# Antibody substitutions against a Micrococcales excisionase

An arginine sits at the end of a helix in this Micrococcales excisionase, just before a glycine and an aspartate. It offers an antibody a positive charge, hydrogen-bond donors and a long side chain to lean against.

The target sequence, possibly one domain of the protein: MPDTLTGRYVTQSTAAEYLNVTDRTIRNLIARGDLTGYRLGARAIRVDRAELDALLTPIPTAGDHR

The starting antibody Fv: VH: EVQLVQSGAEVKKPGESLKISCKGSGYNFTRHRIGWVRQMPGKGLEWMGIINPAFSTTRYSPSFQGQVTISADKSITTAYLQWSSLKASDTAMYYCARFPPFLYGSGLLLWGQGTLVTVSS VL: DIVMTQTPLSSPVTLGQPASISCRSSQSLLFDNDKNLLSWLQQRPGQPPRLLIYEASNRASGVPDRFSGSGAGTDFTLKISRVEAEDVGVYYCMQSVQLPITFGGGTKVEIK

A model of the two together, with the target as the first chain:
Amino acid sequence: MPDTLTGRYVTQSTAAEYLNVTDRTIRNLIARGDLTGYRLGARAIRVDRAELDALLTPIPTAGDHR
Amino acid sequence: EVQLVQSGAEVKKPGESLKISCKGSGYNFTRHRIGWVRQMPGKGLEWMGIINPAFSTTRYSPSFQGQVTISADKSITTAYLQWSSLKASDTAMYYCARFPPFLYGSGLLLWGQGTLVTVSS
Amino acid sequence: DIVMTQTPLSSPVTLGQPASISCRSSQSLLFDNDKNLLSWLQQRPGQPPRLLIYEASNRASGVPDRFSGSGAGTDFTLKISRVEAEDVGVYYCMQSVQLPITFGGGTKVEIK
């Protein structure tokens, strides 16, 4: 899988590209707790790619409980 | 039916430990967050913190950081709130609440029935 | 932290008359140029909080249409068109735009 080439923890801008949203949207999702920001060094923030995938919700089907 | 069922009322002495529970049922437990809210007698609502059970990631209100531990066991769809050393000032009603992620919409917010914790000498 | 200020603190009303509750936030609750993440909760005596209104103006499931929410940005209003006996309790606004989640101080609605 290409996942091993990109790593599990990605930059905010990579997360934004992945979800096709702005960097600001990623920061907003971190601020409300929908994504976890992980500190790397003094200023850098990373997000867990698994959490990004979990934000993508399947379209509900009949009888599906969210 | 979708519900959050909390453990029963507790009467404790200062210095004792305590772990109370919140069991979610009728929905996909790992798709939502569980938050804990304190209500002191006759007072308003105070958010204590929140956990994403899928990843065991927690965030605490600054007022409660280091004062309590929030955890979850997704295999039994249960979240926990824990004190290592209770104080008399911890006497309050404690609610768990299901906080949906943004994409699910805020209408899925759901409250447990509450757990009364009384801490007295 | 986003400070939530509710007025009035107490709202005694005559049965069948309207009630109006105001909530102001110290920062805009408009999330991502999309939705105002402001909720209204009802807490009847001896009961847990119950979701009434979400995203400023949407009624939660099972909430009667005498409850309505309005507002945007930093100013929001909950209205009860005709207060019934079962509406007695404390009402809270809540923001979920950012952590920590914060609540208004509450408004007690009572029948006079």

Every structure and outcome here comes from a prediction model, with no binding measured. H: and L: mark the antibody's heavy and light chains, each numbered sequentially, and unprefixed residues are the target's. Each variant is built on and compared with the working design, the best so far.

## H:Asn28Ile and H:Leu108Ser

Q: H:Asn28 in CDR-H1 and H:Leu108 in CDR-H3 only graze Arg66. What if the first turns hydrophobic and the second polar?

A: Predicted binding is weaker. The model cannot place this variant reliably, so contacts offer no explanation.

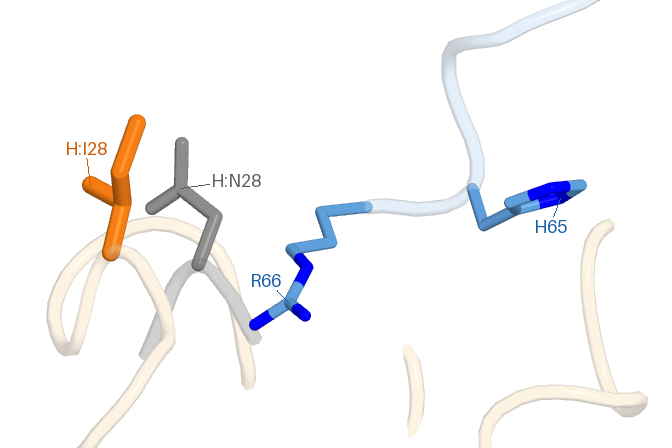
H:Asn28Ile near His65 and Arg66, with the old side chain gray, the new one orange and target residues blue. Each close-up shows one of several predicted models, with close polar atoms joined by dashes; a bond that most other predictions lack is treated as absent in the text.

## L:Ile101Tyr

Q: L:Ile101 in CDR-L3 makes no consistent target contact. What does tyrosine do here?

A: The variant is predicted to bind more tightly and becomes the working design. Tyrosine lies against Arg32 and hydrogen-bonds to its backbone, while H:Tyr104 settles against Arg66. The longer reach and hydroxyl group probably supply what isoleucine cannot.

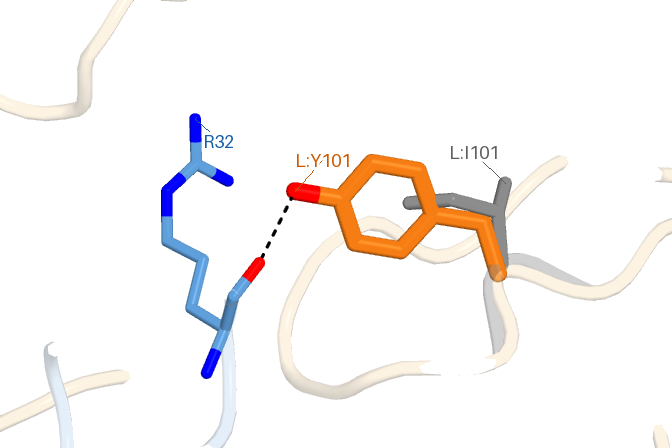
L:Ile101Tyr beside Arg32.

## H:Thr57Glu, H:Leu108Asp and L:Val97Met

Q: H:Thr57 in CDR-H2 skims Thr36, Tyr38 and Glu51, and H:Leu108 rests on Arg66. L:Val97 in CDR-L3 brushes Asn28, Ala31 and Arg32. How do two acids and a methionine fare?

A: Predicted binding is much weaker. Glutamate meets Thr36, aspartate loses Arg66, and methionine stays peripheral. Hydrogen bonds from H:Phe102 to Asp34 and L:Asp32 to Asn28 disappear. Repulsion near Glu51 may contribute, but no substitution is isolated.

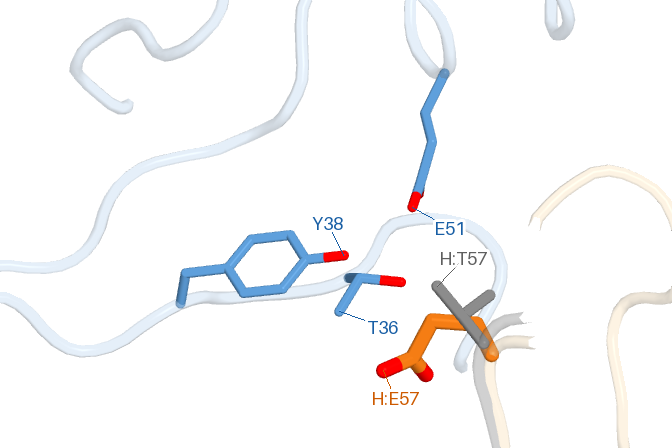
H:Thr57Glu with Thr36, Tyr38 and Glu51.

## H:Asn28Ala and H:Arg33Ile

Q: H:Asn28 grazes His65 and Arg66. H:Arg33, also in CDR-H1, salt-bridges Asp34 and hydrogen-bonds to the backbone of Arg32 and Gly33, despite Arg32's like charge. What if both become nonpolar?

A: This variant is predicted to bind far more weakly. Alanine makes no lasting contact, and isoleucine hardly reaches Gly33 and Asp34. Losing arginine's polar network is the likeliest cost, apparently outweighing any relief from repulsion.

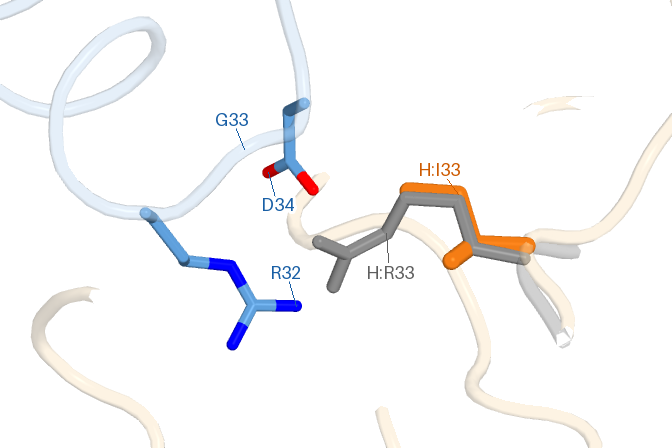
H:Arg33Ile with Arg32, Gly33 and Asp34.

## L:Phe31Leu

Q: L:Phe31 in CDR-L1 lies across Asn28, Leu29 and Arg32. What happens with leucine?

A: Predicted binding weakens. Leucine keeps only Asn28, although H:Phe102 picks up Leu29. A broad ring seems better able to span this helix face.

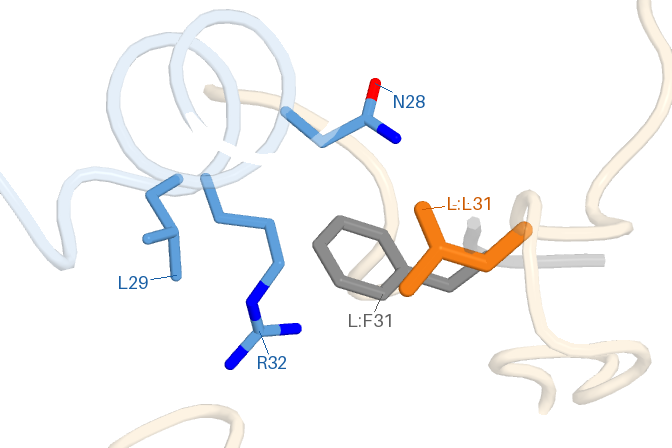
L:Phe31Leu with Asn28, Leu29 and Arg32.

## H:Thr57Arg and L:Leu99Ile

Q: H:Thr57 skims Thr36, Tyr38 and Glu51. L:Leu99 in CDR-L3 covers Arg32 and Gly33 and shares a backbone hydrogen bond with Ala31. What do arginine and isoleucine bring?

A: The pair is predicted to bind more weakly. Isoleucine preserves leucine's contacts, and arginine gains salt bridges to Asp48 and Glu51 plus a hydrogen bond to Tyr38. However, it also approaches positive Arg8, and L:Asp32 loses its bond to Asn28. These costs may cancel the gains, though either substitution could be responsible.

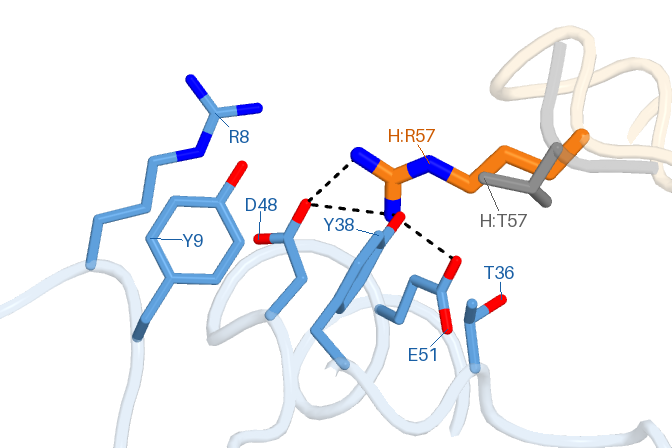
H:Thr57Arg with Arg8, Tyr9, Thr36, Tyr38, Asp48 and Glu51.

## H:His32Phe and L:Tyr101Ile

Q: H:His32 in CDR-H1 rests on Arg66 and hydrogen-bonds to its backbone, as L:Tyr101 does with Arg32. What if phenylalanine replaces the histidine while the tyrosine reverts?

A: Predicted binding is weaker. Phenylalanine only brushes His65, and isoleucine lets go of Arg32. Undoing the earlier gain could account for this, leaving phenylalanine's own effect unclear.

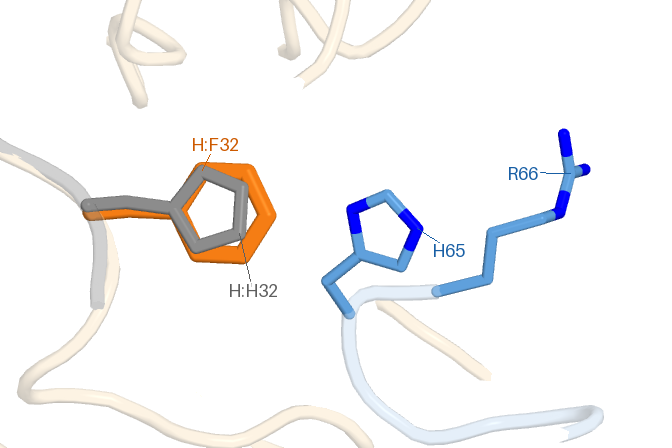
H:His32Phe near His65 and Arg66.

## H:Pro101His and H:Phe102Asp

Q: In CDR-H3, H:Pro101 lightly touches Arg32 and Asp34, while H:Phe102 presses on Arg32 and bonds to Asp34 through its own backbone. How do histidine and aspartate compare?

A: They make predicted binding much weaker. Histidine meets Asp34 and the new aspartate's backbone bonds to Arg32, but neither this residue nor L:Tyr101 now lies against that arginine. The loss of aromatic cover probably matters more than the added negative charge.

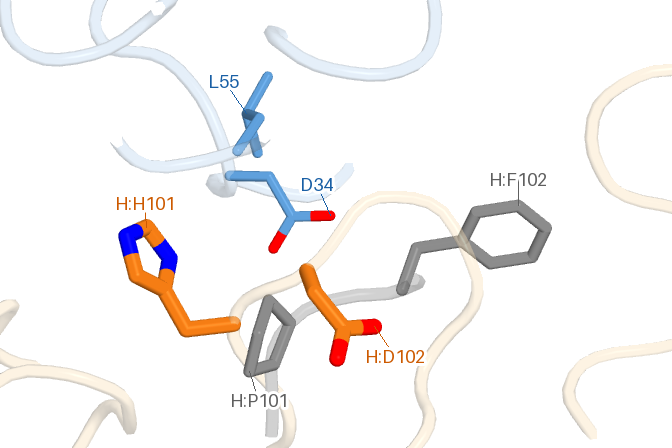
H:Phe102Asp and H:Pro101His with Asp34 and Leu55, the old binder overlaid on the new pose.

## H:Leu103Tyr and L:Tyr101Ile

Q: H:Leu103 in CDR-H3 just reaches Leu55, and L:Tyr101 holds Arg32. What if the first position gains a tyrosine and the second gives one up?

A: The variant is predicted to bind more weakly. H:Tyr103 contacts Arg32, but L:Ile101 does not, and H:Phe102 loses its bond to Asp34. The new ring apparently cannot stand in for the light-chain tyrosine.

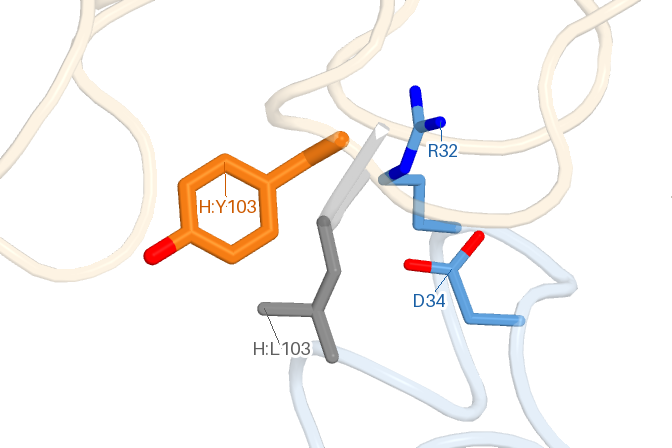
H:Leu103Tyr with Arg32 and Asp34, the old binder overlaid on the new pose.

## H:Thr57Arg, L:Val97Leu and L:Leu99Phe

Q: H:Thr57 sits loosely by Tyr38, L:Val97 skims the helix, and L:Leu99 fits against Ala31 through Gly33. What if all three grow?

A: Predicted binding is far weaker, and no dependable pose emerges. Crowding at the helix end is possible, but there are no contacts to confirm it.

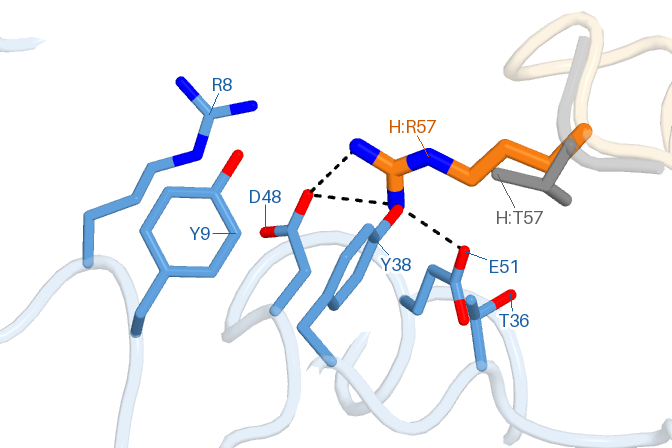
H:Thr57Arg amid Arg8, Tyr9, Thr36, Tyr38, Asp48 and Glu51.

## H:Arg31Ser, H:Pro100Ala and H:Phe102Leu

Q: H:Arg31 in CDR-H1 grazes Arg66. In CDR-H3, the H:Pro100 backbone bonds to Arg32, and H:Phe102 engages Arg32 and Asp34. What if all three shrink?

A: The result is much weaker predicted binding. Serine and alanine have no stable contacts, leucine shifts to Asp34 and Leu55, and L:Tyr101 stops leaning on Arg32. As with H:Phe102Asp, uncovering Arg32 is a plausible cause, though neither substitution is tested alone.

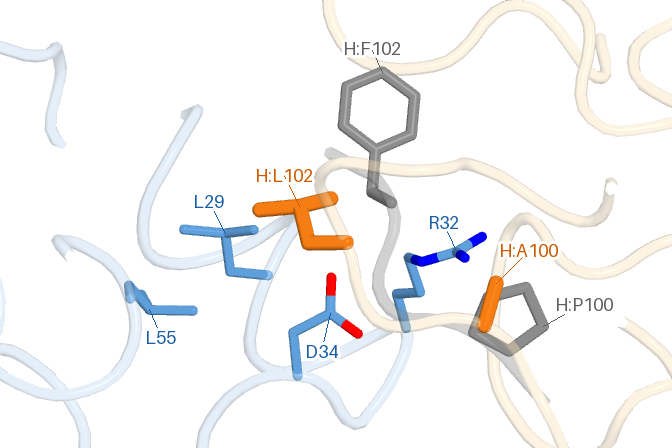
H:Phe102Leu and H:Pro100Ala with Leu29, Arg32, Asp34 and Leu55.

## H:Pro101Tyr

Q: H:Pro101 makes only glancing contact with Arg32 and Asp34. What does tyrosine change?

A: Predicted binding is about the same, so the working design keeps proline. Tyrosine reaches Asp34 and Leu55, H:Phe102 meets Leu29, and H:Tyr104 trades its packing against Arg66 for a bond to the Ala54 backbone. Extra contacts need not bring a net gain.

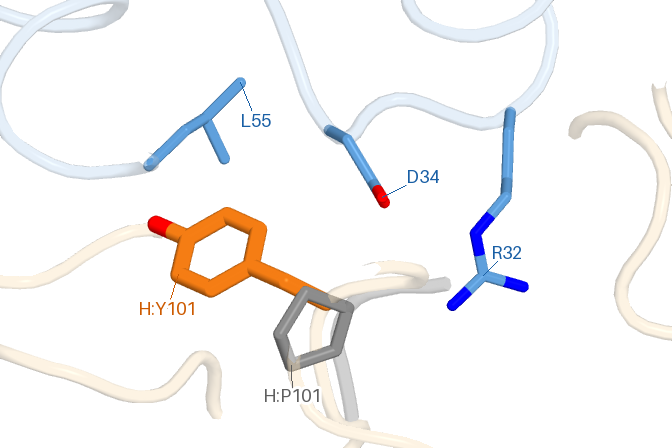
H:Pro101Tyr with Arg32, Asp34 and Leu55.

## H:Phe55Tyr

Q: H:Phe55 in CDR-H2 sits on Ala50, Glu51 and Ala54, along another helix. What does adding a hydroxyl do?

A: It makes predicted binding weaker. Tyrosine hydrogen-bonds to the Ala50 backbone but leaves Ala54. Accommodating the hydroxyl may pull the ring off this small hydrophobic patch.

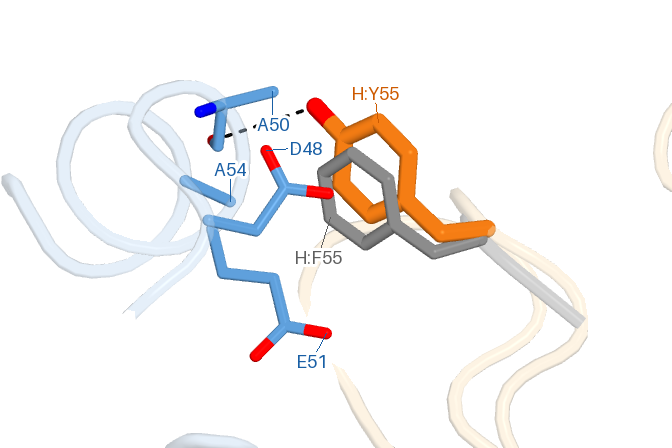
H:Phe55Tyr with Asp48, Ala50, Glu51 and Ala54.

## L:Ser96Lys

Q: L:Ser96 in CDR-L3 hydrogen-bonds to Arg32 through both backbone and side chain. How does lysine fare?

A: This variant is predicted to bind much more weakly. Only the backbone bond survives, L:Tyr101 no longer rests on Arg32, and H:Phe102 loses its bond to Asp34. A long, positive side chain probably repels Arg32 and disturbs its neighbours.

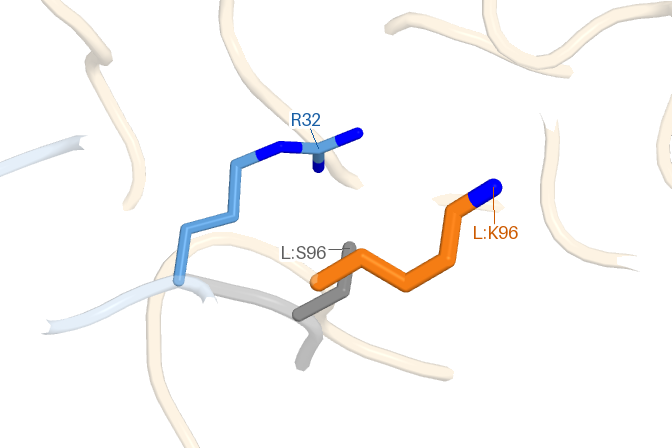
L:Ser96Lys beside Arg32.

## H:Thr57His, L:Val97Asp and L:Tyr101Gln

Q: H:Thr57 brushes the Tyr38 area, L:Val97 skims the helix, and L:Tyr101 grips Arg32. What follows from histidine, aspartate and glutamine?

A: Predicted binding is far weaker. The pose is too uncertain to read, although earlier variants make the loss of L:Tyr101 a reasonable suspect.

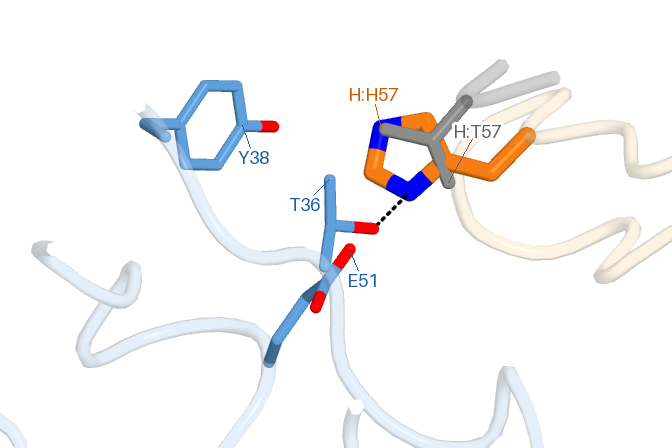
H:Thr57His with Thr36, Tyr38 and Glu51.

## H:Pro101Tyr, H:Phe102Tyr and L:Ser96Asp

Q: H:Pro101 grazes Arg32 and Asp34, H:Phe102 engages both, and L:Ser96 hydrogen-bonds to Arg32. What about two tyrosines and an aspartate?

A: Predicted binding is stronger, and all three enter the working design. L:Asp96 salt-bridges Arg32 and retains the backbone bond. H:Tyr102 keeps phenylalanine's contacts and adds Leu29, while H:Tyr101 covers Asp34 and Leu55.

Charge pairing is an appealing explanation, given lysine's opposite outcome and the neutral result of H:Pro101Tyr alone. Still, aspartate's share cannot be separated from that of the tyrosines.

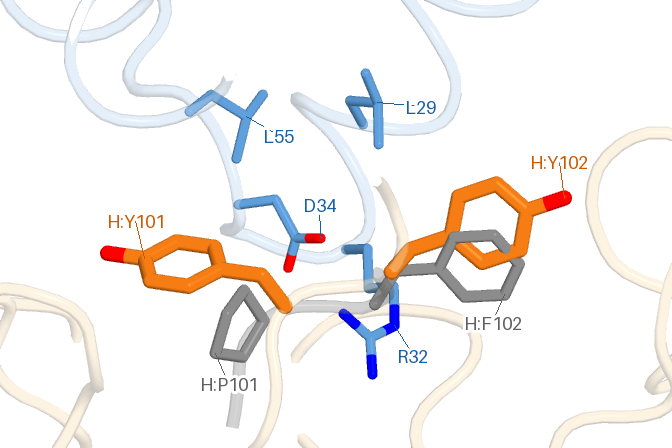
H:Phe102Tyr and H:Pro101Tyr with Leu29, Arg32, Asp34 and Leu55.

## H:His32Phe and H:Leu103Tyr

Q: H:His32 now only brushes Asp64, and H:Leu103 rests on Leu29. How do phenylalanine and tyrosine behave in this setting?

A: The variant is predicted to bind more tightly, and both substitutions are kept. H:Tyr103 stays on Leu29, while H:Phe32 has no persistent contact. H:Tyr102 releases Leu29, and hydrogen bonds from H:Arg31 to Ala54 and H:Pro100 to Arg32 disappear, so contacts do not explain the gain. Each substitution previously came paired with the loss of L:Tyr101, which may have masked a benefit.

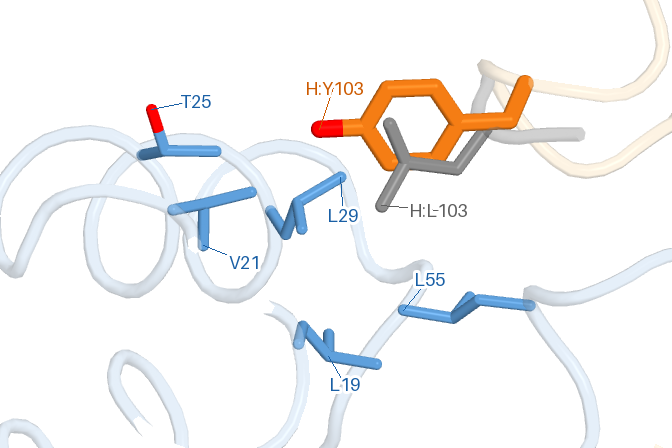
H:Leu103Tyr with Leu19, Val21, Thr25, Leu29 and Leu55.

## The resulting design

That last variant is the best overall: VH: EVQLVQSGAEVKKPGESLKISCKGSGYNFTRFRIGWVRQMPGKGLEWMGIINPAFSTTRYSPSFQGQVTISADKSITTAYLQWSSLKASDTAMYYCARFPYYYYGSGLLLWGQGTLVTVSS VL: DIVMTQTPLSSPVTLGQPASISCRSSQSLLFDNDKNLLSWLQQRPGQPPRLLIYEASNRASGVPDRFSGSGAGTDFTLKISRVEAEDVGVYYCMQDVQLPYTFGGGTKVEIK

It carries H:His32Phe, H:Pro101Tyr, H:Phe102Tyr, H:Leu103Tyr, L:Ser96Asp and L:Ile101Tyr. Its predicted binding is much stronger than the starting design's, and its interface is modelled with confidence.

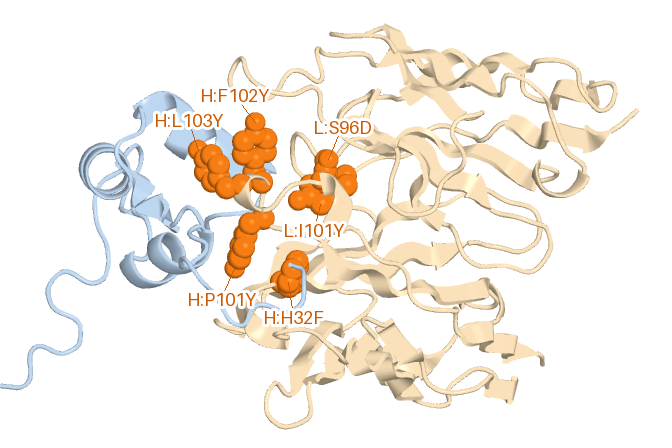
The final complex, with the target pale blue, the binder pale orange and side chains that differ from the start as orange spheres.

## What this target wants

The predictions favor enclosing Arg32 with aromatic rings and a complementary charge: tyrosine at L:101, phenylalanine at L:31, an aromatic at H:102 and aspartate at L:96. Alongside them, H:Arg33 pairs with Asp34, L:Leu99 makes a backbone bond to Ala31, and L:Asp32 hydrogen-bonds to Thr25 and Asn28. Further rings cover hydrophobic spots, with H:Phe55 on Ala50 and Ala54, H:Tyr101 on Leu55 and H:Tyr103 on Leu29.

They disfavor lysine at L:96, leucine at L:31 and a hydroxyl on H:Phe55. Combinations that remove H:Arg33 or the rings at H:102 and L:101 also have weaker predicted binding, as does every combination that alters H:Thr57 or L:Val97, even when new salt bridges form.